# Shaping a nanobody against a SKP1-like protein

Our starting design is a 121-residue nanobody that sits against the helices and loops of a SKP1-like protein from the Pentapetalae plants, possibly just one domain of it. Every structure and binding effect here is inferred by computation, not observed.

Target: MSTKIIELKSNDGETFKVEEKVAIQSQTIAHMVEDDCANSEIPLPNVTGKILSLVIEYCKKHNVDEANPISAEELKKWDEKFLEIDQPTLFELILGANYLNIKSLLDLTCQTVADMITGKTLDEIRAHFNIENDFTPEEEEEIRRENQWAFE

Starting nanobody: QVQLVESGGGLVQPGGSLRLSCAASGIDIRLSILGWYRQAPGKQRELVARSPYGSTTEYADSVKGRFTISRDNDKSTVYLQMNSLKPEDTAVYYCNILKLRLSRGNFRESWGQGTQVTVSS

A model of the two together, with the target as the first chain:
């Protein structure tokens, strides 16, 4: 009688039709539903269709009201498989979970990063994540010149 | 631009306490890996404490139970509470932040200039 469908639109134009109970696992979307935006397409300007599809897949699996309940052990194994994604996608997913305020997904993805760095030296972290200095050549030259008298 | 400024260092007697602060400007630290490192004269810089997002923290064995890393996300500030200080804790303490870079799938590393901690009787 009351299975309501929410239409979501990614920033690159993909449209997703999702049951309201799945979609409101996002506090961001839940607030939009409370503001009577559920009768029209809800634009999500900070999430690509790729990431939104992953978020929806996660939210569907973690919907506690499904007819086929899943044990905590089975859900953990599913999460491990779900996160067999490349590192750039993992980082995009972290940002999407943060934007959409999905605490369980944010905690899961951030814990995955924490596990990657636990026990590593700083050099190992730099190698693993390809850490780069993000200064422009002009900024690097300015910083180097201003600091030379203090550190050389 | 990310700028890190440490404060709270100084001279303290053995058994004393200090609280180091690292004020981060130009960054939202909520999605950053936060760390404290130290370097004693003639030694390599070593990890003291690391706090990725979430509840996971990592401490050097030599400081477990004595030091506590924490953060205040609203003030963009990282803390290191140092209790039961020993002479071997004497070092320059550095704040380190790894900020997530979406377009590269990696982190931007930033360091503070350091604050001196001296434990001497």
């Amino acid at each position: 009688m009351s299975t309501k469908i929410i239409e979501l639109k990614s920033n690159d134009g993909e449209t997703f039709k999702v049951e309201e109970k799945v979609a409101i696992q996002s506090q961001t979307i839940a607030h939009m539903v409370e503001d009577d935006c559920a009768n029209s397409e809800i634009p999500l300007p900070n999430v690509t269709g790729k990431i939104l599809s992953l978020v929806i897949e996660y939210c569907k699996k973690h919907n506690v009201d499904e007819a086929n309940p899943i044990s905590a052990e089975e859900l953990k194994k599913w999460d491990e498989k779900f996160l067999e994604i490349d590192q750039p996608t993992l980082f995009e997913l972290i940002l999407g979970a943060n934007y959409l305020n999905i605490k369980s997904l944010l905690d899961l993805t951030c814990q995955t990063v924490a596990d990657m760095i636990t026990g590593k030296t700083l050099d190992e972290i730099r190698a693993h994540f390809n850490i780069e200095n993000d200064f422009t050549p002009e900024e690097e030259e300015e910083i180097r010149r201003e600091n030379q008298w203090a550190f050389e | 631009q990310v700028q890190l400024v440490e404060s709270g260092g100084g001279l303290v007697q053995p058994g004393g306490s200090l609280r180091l602060s690292c004020a981060a400007s130009g960054i939202d630290i909520r999605l950053s890996i936060l760390g404290w490192y130290r370097q004693a004269p003639g030694k390599q810089r070593e990890l003291v404490a690391r706090s990725p997002y979430g509840s996971t923290t990592e401490y050097a064995d030599s400081v477990k139970g004595r030091f506590t890393i924490s953060r205040d996300n609203d003030k963009s500030t990282v803390y290191l509470q140092m209790n039961s200080l020993k002479p071997e804790d004497t070092a320059v303490y550095y704040c380190n932040i790894l900020k997530l870079r979406l377009s590269r799938g990696n982190f931007r590393e930033s360091w503070g200039q350091g604050t001196q901690v001296t434990v001497s009787s």

Numbering runs sequentially along each chain, without an antibody scheme. The nanobody's three binding loops, CDR1 to CDR3, cover a largely hydrophobic surface that includes the target's Phe91, Ile94, Ile117 and Phe129, while two framework residues meet the target's Leu122. Each change is made to the nanobody and judged against the working design, the best so far.

## 1. Positions 33, 50 and 108

Q: Take phenylalanine in place of Ile33, tyrosine in place of Arg50 and lysine in place of Arg108. Ile33 (CDR1) and Arg50 (CDR2) touch the target's Ile117, Arg50 hydrogen-bonds to the backbone there and at Lys120, and Arg108 (CDR3) meets the target's Asp134 and Phe135. Is this a better binder?

A: No, it is predicted to be far poorer, and no reliable pose emerges. Two new rings may crowd the target's Ile117, but no single change can be blamed.

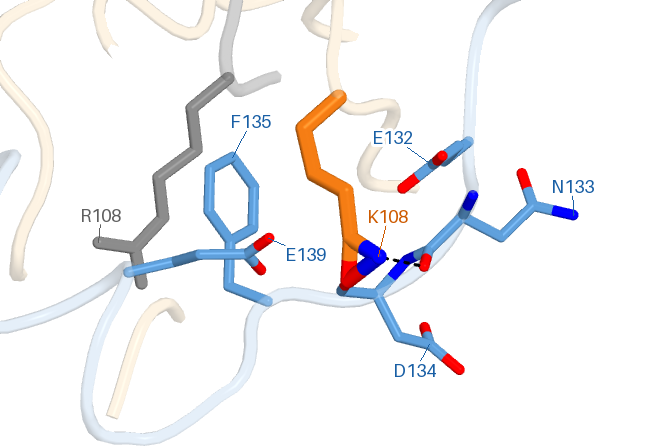
Lysine in place of Arg108 near the target's Asp134 and Phe135, with the old side chain gray, the new one orange and target residues blue. Only one of the repeated predictions is pictured each time, with dashes for its possible hydrogen bonds; the text goes by what most predictions agree on, which may be fewer bonds.

## 2. Position 108

Q: What outcome do you expect from alanine in place of Arg108, which lies against the target's Asp134 and Phe135?

A: Predicted binding improves, and this becomes the working design. Ala108 still touches Phe135, and the backbone of the binder's Leu100 gains a hydrogen bond to the target's Asn147. Shedding a long side chain may help CDR3 settle.

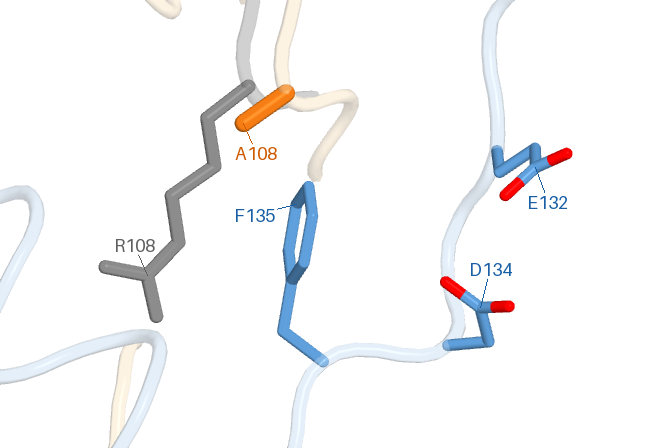
Alanine in place of Arg108, with the target's Glu132, Asp134 and Phe135.

## 3. Positions 56, 102 and 106

Q: Consider arginine in place of Thr56, proline in place of Leu102 and glycine in place of Asn106. Thr56 (CDR2) hydrogen-bonds to the target's Gln111. In CDR3, Leu102 covers the target's Phe91, Glu92 and Leu95, while Asn106 meets its Phe129 and Asn130. Would these destabilise the complex?

A: No, the modelled complex is stabilised, and all three carry forward. The pose shifts and Arg56 forms a salt bridge with the target's Asp115, while Pro102 and Gly106 make only glancing contact. The charge pair may help, as may a reshaped CDR3.

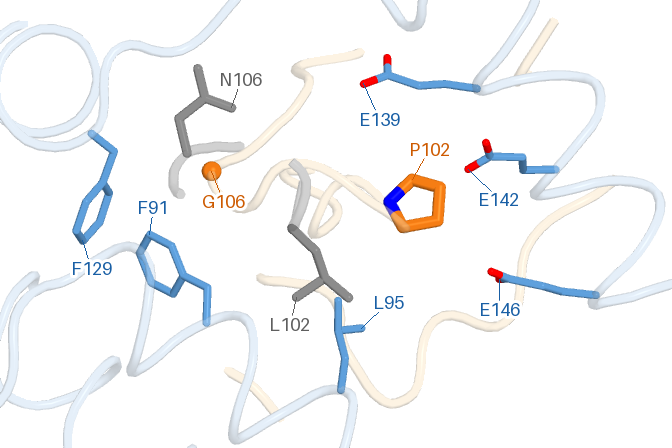
Proline and glycine in place of Leu102 and Asn106 near the target's Phe91, Leu95 and Phe129, with the old binder laid onto the new pose.

## 4. Positions 50, 52 and 108

Q: Try glutamine in place of Arg50, isoleucine in place of Pro52 and threonine in place of Ala108. Arg50 bonds to the target's backbone, Pro52 (CDR2) touches its Ala114 and Ile117, and Ala108 grazes its Ile131, Glu132 and Asp134. Does the binder improve?

A: No, it is predicted to be poorer. Ile52 keeps proline's partners and Thr108 stays peripheral, but the shorter Gln50 loses both backbone hydrogen bonds, a plausible cause.

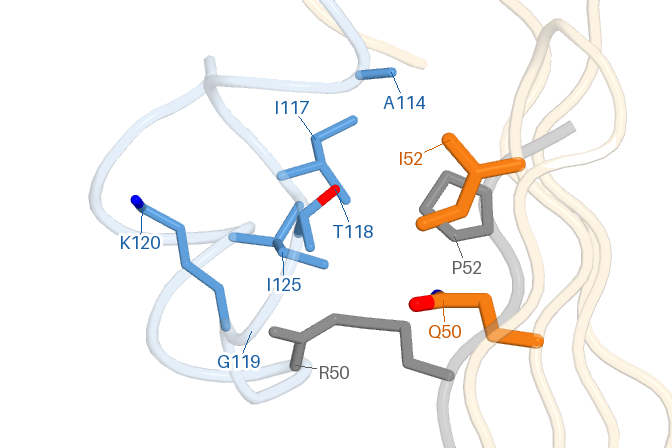
Isoleucine and glutamine in place of Pro52 and Arg50, with the target's Ala114, Ile117 and Lys120.

## 5. Position 107

Q: Phe107 (CDR3) nestles among the target's Phe91, Phe129 and Ile131, with a backbone bond to its Glu132. What should arginine in place of Phe107 do?

A: Predicted binding is impaired. The pose shifts, and Arg107 lies against the target's Asp134 instead. A charged side chain probably suits the hydrophobic patch poorly.

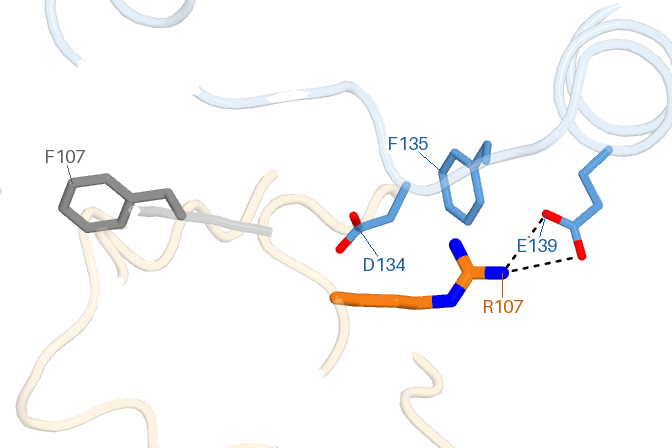
Arginine in place of Phe107 near the target's Asp134 and Phe135, with the old binder laid onto the new pose.

## 6. Positions 28, 56 and 102

Q: Take isoleucine in place of Asp28, threonine in place of Arg56 and leucine in place of Pro102. Asp28 (CDR1) has no steady partner, Arg56 pairs with the target's Asp115, and Pro102 brushes its Leu95. Is the complex destabilised?

A: Yes, greatly, the prediction says. Ile28 reaches the target's Asn147 and Leu102 its Leu95 and Glu142, but Thr56 trades the salt bridge for a hydrogen bond to its Gln111. That trade may contribute, though it is not isolated.

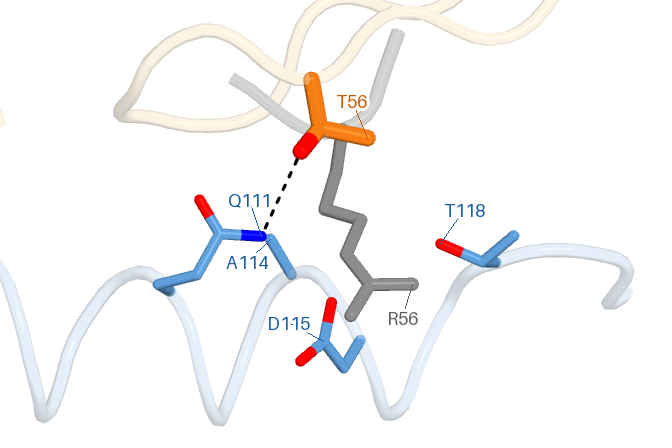
Threonine in place of Arg56, with the target's Gln111 and Asp115.

## 7. Position 56

Q: Arg56 lies along the target's Gln111 and Ala114 and pairs with its Asp115. Does tryptophan in place of Arg56 make a better binder?

A: No, a poorer one is predicted. Trp56 touches and hydrogen-bonds to the target's Thr118, but the salt bridge is gone. This single change suggests that charge serves better here than bulk.

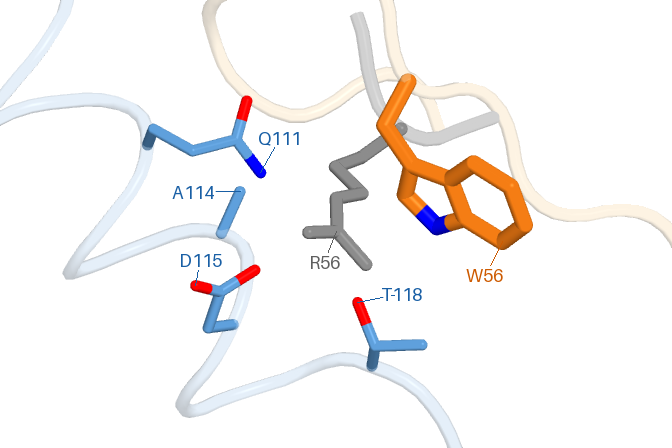
Tryptophan in place of Arg56, with the target's Asp115 and Thr118.

## 8. Positions 50 and 58

Q: In CDR2, Arg50 bonds to the target's backbone at Ile117 and Lys120, while Glu58 does so at Gly119 and touches the target's Thr118. What follows from methionine in place of Arg50 and aspartate in place of Glu58?

A: Binding is expected to weaken. Met50 touches the target's Ile117 and Asp58 grazes its Thr118, but all those hydrogen bonds vanish, probably loosening the grip on this target loop.

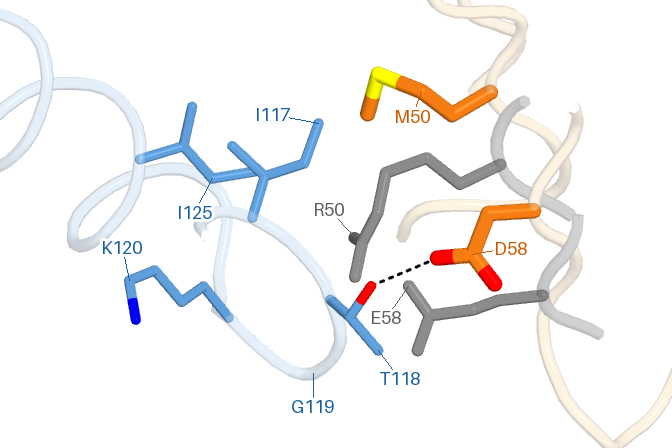
Methionine and aspartate in place of Arg50 and Glu58, with the target's Ile117 through Lys120.

## 9. Positions 53 and 107

Q: Tyr53 (CDR2) rests on the target's Cys110 and Val113, and Phe107 on its Phe91, Phe129 and Ile131. Would leucine in place of Tyr53 and alanine in place of Phe107 destabilise the complex?

A: No, it is predicted to be stabilised, and both changes join the working design. Leu53 keeps tyrosine's partners. The pose shifts, and the binder's Ile33 and Leu98 join Ala107 against the target's Phe129. A small, uncharged residue at 107 may let them close in, though neither change is tested alone.

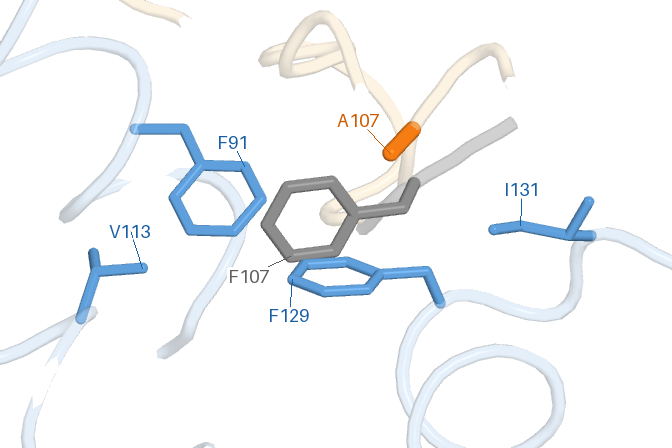
Alanine in place of Phe107, with the target's Phe91, Phe129 and Ile131.

## 10. Position 52

Q: Pro52 now touches only the target's Ala114. Is the binder better with leucine in place of Pro52?

A: No, the two are predicted to be on par, so proline stays. Leu52 also reaches the target's Ile117 and Thr118, but the binder's Arg50 loses contact with Ile117, perhaps cancelling the gain.

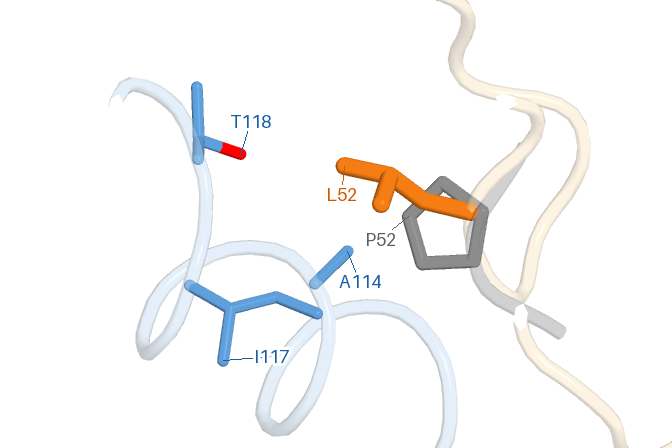
Leucine in place of Pro52, with the target's Ala114, Ile117 and Thr118.

## 11. Positions 54 and 101

Q: Gly54 (CDR2) has no steady partner, and Arg101 (CDR3) only skims the target's Phe91. What do you expect from leucine in place of Gly54 and isoleucine in place of Arg101?

A: Predicted binding is comparable, and neither is kept. Leu54 meets the target's Leu106 and Cys110, and Ile101 its Glu139. Why the added contacts bring no gain is unclear.

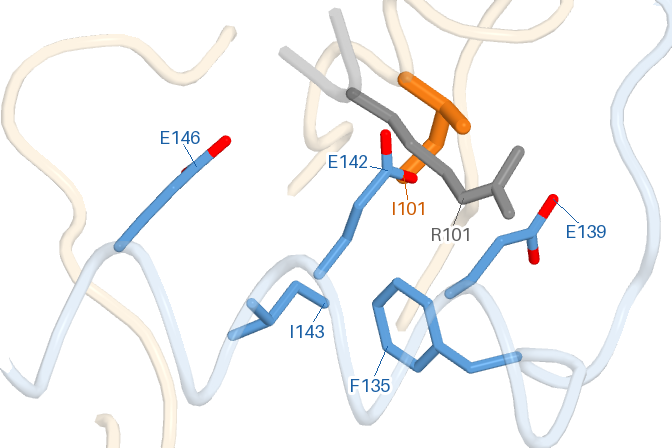
Isoleucine in place of Arg101, with the target's Phe135, Glu139 and Glu142.

## 12. Positions 50, 100 and 102

Q: Consider methionine in place of Arg50, alanine in place of Leu100 and glycine in place of Pro102. Arg50 bonds to the target's Lys120 backbone. In CDR3, Leu100 spans the target's Phe91 and Phe129, and Pro102 now covers its Phe91, Glu92 and Leu95. Does the complex lose stability?

A: Yes, the computed loss is large. In a shifted pose, Met50 lacks the hydrogen bond, Ala100 leaves the target's Phe129 and Gly102 makes only faint contact. Polar and hydrophobic anchors probably weaken together.

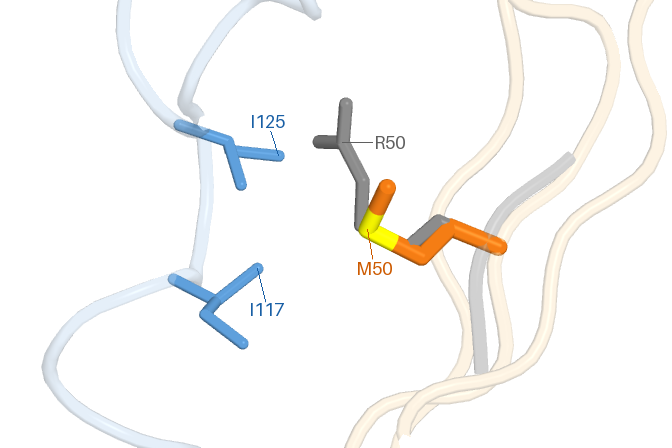
Methionine in place of Arg50 beside the target's Ile117 and Ile125, with the old binder laid onto the new pose.

## 13. Positions 55 and 58

Q: Ser55 (CDR2) touches the target's Gln111, and Glu58 holds its Thr118 and Gly119. Is the binder better with aspartate in place of both Ser55 and Glu58?

A: No, it is predicted to be about equal, and the working design stands. The pose shifts and Asp55 only brushes Gln111, but Asp58 keeps glutamate's contacts. This hints that losing Arg50 mattered more in design 8, although the background differs.

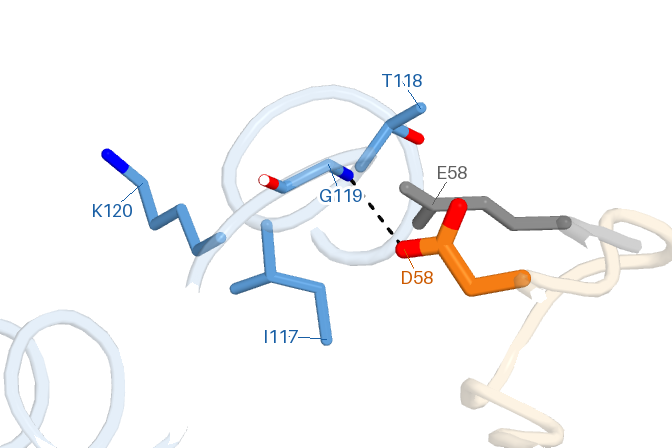
Aspartate in place of Glu58, with the target's Thr118 and Gly119.

## 14. Positions 98, 100 and 105

Q: In CDR3, Leu98 and Leu100 meet the target's Phe129, Leu100 also meets its Phe91, and Gly105's backbone bonds to its Gln87. What comes of alanine in place of Leu98, phenylalanine in place of Leu100 and isoleucine in place of Gly105?

A: Predicted binding is severely impaired. The pose shifts, Ala98 and Ile105 find no steady partners, and Phe100 keeps only the target's Phe91. The likely cost is the broken cluster around its Phe129, along with the lost hydrogen bond.

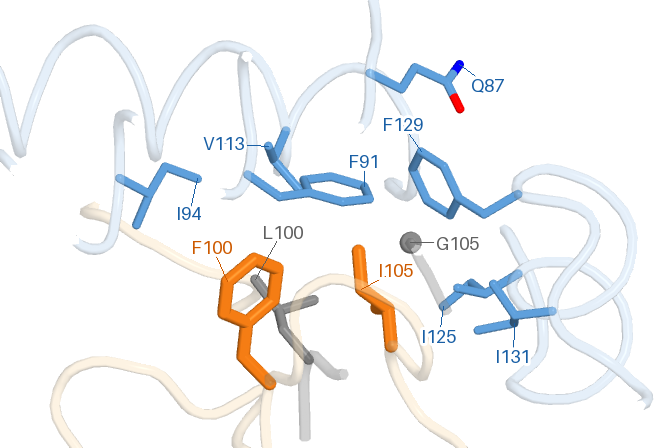
Phenylalanine and isoleucine in place of Leu100 and Gly105, with the target's Gln87, Phe91 and Phe129.

## 15. Position 31

Q: Leu31 (CDR1) sits against the target's Ile94 and Asn98. Would glycine in place of Leu31 destabilise the complex?

A: Yes, the modelled complex is much less stable. Gly31 holds no lasting contact, the pose shifts, and the binder's Leu53 leaves the target's Val113. Leucine appears to be a hydrophobic anchor here.

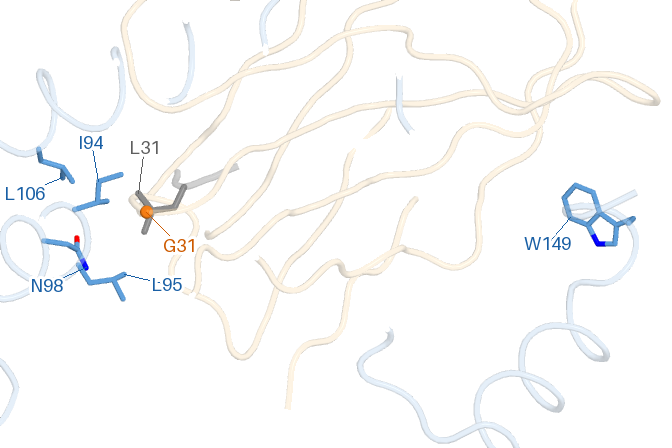
Glycine in place of Leu31, with the target's Ile94 and Asn98.

## 16. Positions 50, 101 and 102

Q: Try glycine in place of both Arg50 and Arg101, and serine in place of Pro102. Arg50 holds the target's Ile117, Lys120 and Ile125, Arg101 grazes its Phe91, and Pro102 covers its Phe91, Glu92 and Leu95. Is this a better binder?

A: No, it is predicted to be far poorer, with no dependable pose to inspect. Lost contacts and more flexible loops could both contribute.

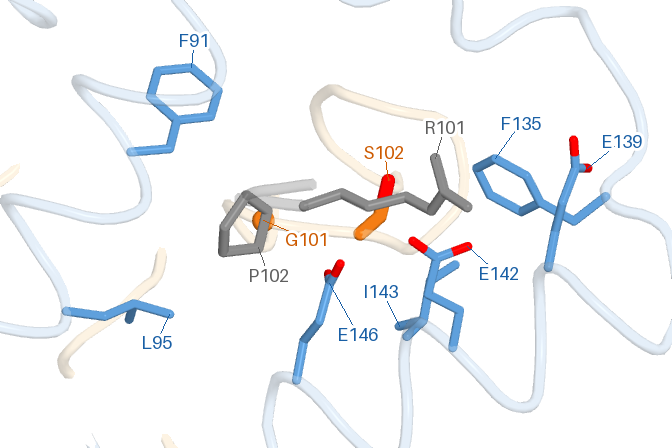
Serine and glycine in place of Pro102 and Arg101 near the target's Phe91 and Leu95, with the variant laid onto the earlier design's pose.

## 17. Position 54

Q: Gly54 has no steady contact with the target. What should leucine in place of Gly54 do by itself?

A: Predicted binding is comparable, so glycine stays. Leu54 again meets the target's Leu106 and Cys110 without benefit, suggesting that neither change in design 11 matters much.

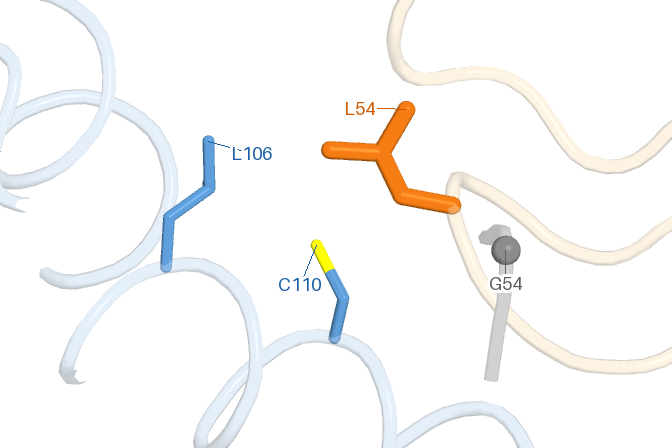
Leucine in place of Gly54, with the target's Leu106 and Cys110.

## What this target wants

The best overall is design 9, which carries Leu53, Arg56, Pro102, Gly106, Ala107 and Ala108. It is predicted to bind far better than the start, with a confidently modelled interface.

Final nanobody: QVQLVESGGGLVQPGGSLRLSCAASGIDIRLSILGWYRQAPGKQRELVARSPLGSRTEYADSVKGRFTISRDNDKSTVYLQMNSLKPEDTAVYYCNILKLRPSRGGAAESWGQGTQVTVSS

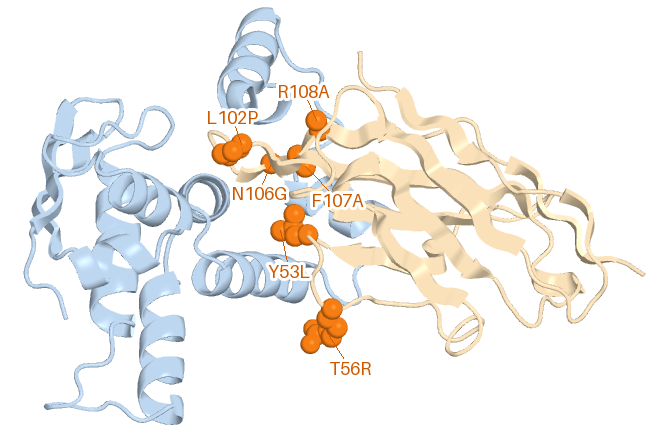
The final complex, with the target pale blue, the binder pale orange and side chains that differ from the start as orange spheres.

The predictions favor nonpolar side chains over the target's helices. The binder's Leu31 against the target's Ile94 has the clearest support. Its Ile33, Leu98, Leu100 and Ala107 gather around the target's Phe129, Pro102 covers the target's Phe91 and Leu95, and Leu53 meets the target's Cys110 and Val113.

They also favor polar anchors: arginine at binder position 56 for the target's Asp115, an acid at 58 for its Gly119 backbone, and arginine at 50 for its Lys120 backbone. Every design replacing Arg50 fares worse, though always alongside other changes.

On the binder, the predictions argue against glycine at 31, tryptophan at 56 and arginine at 107, and prefer alanine to arginine at 108. Leucine at 52 or 54 adds contact but no predicted gain.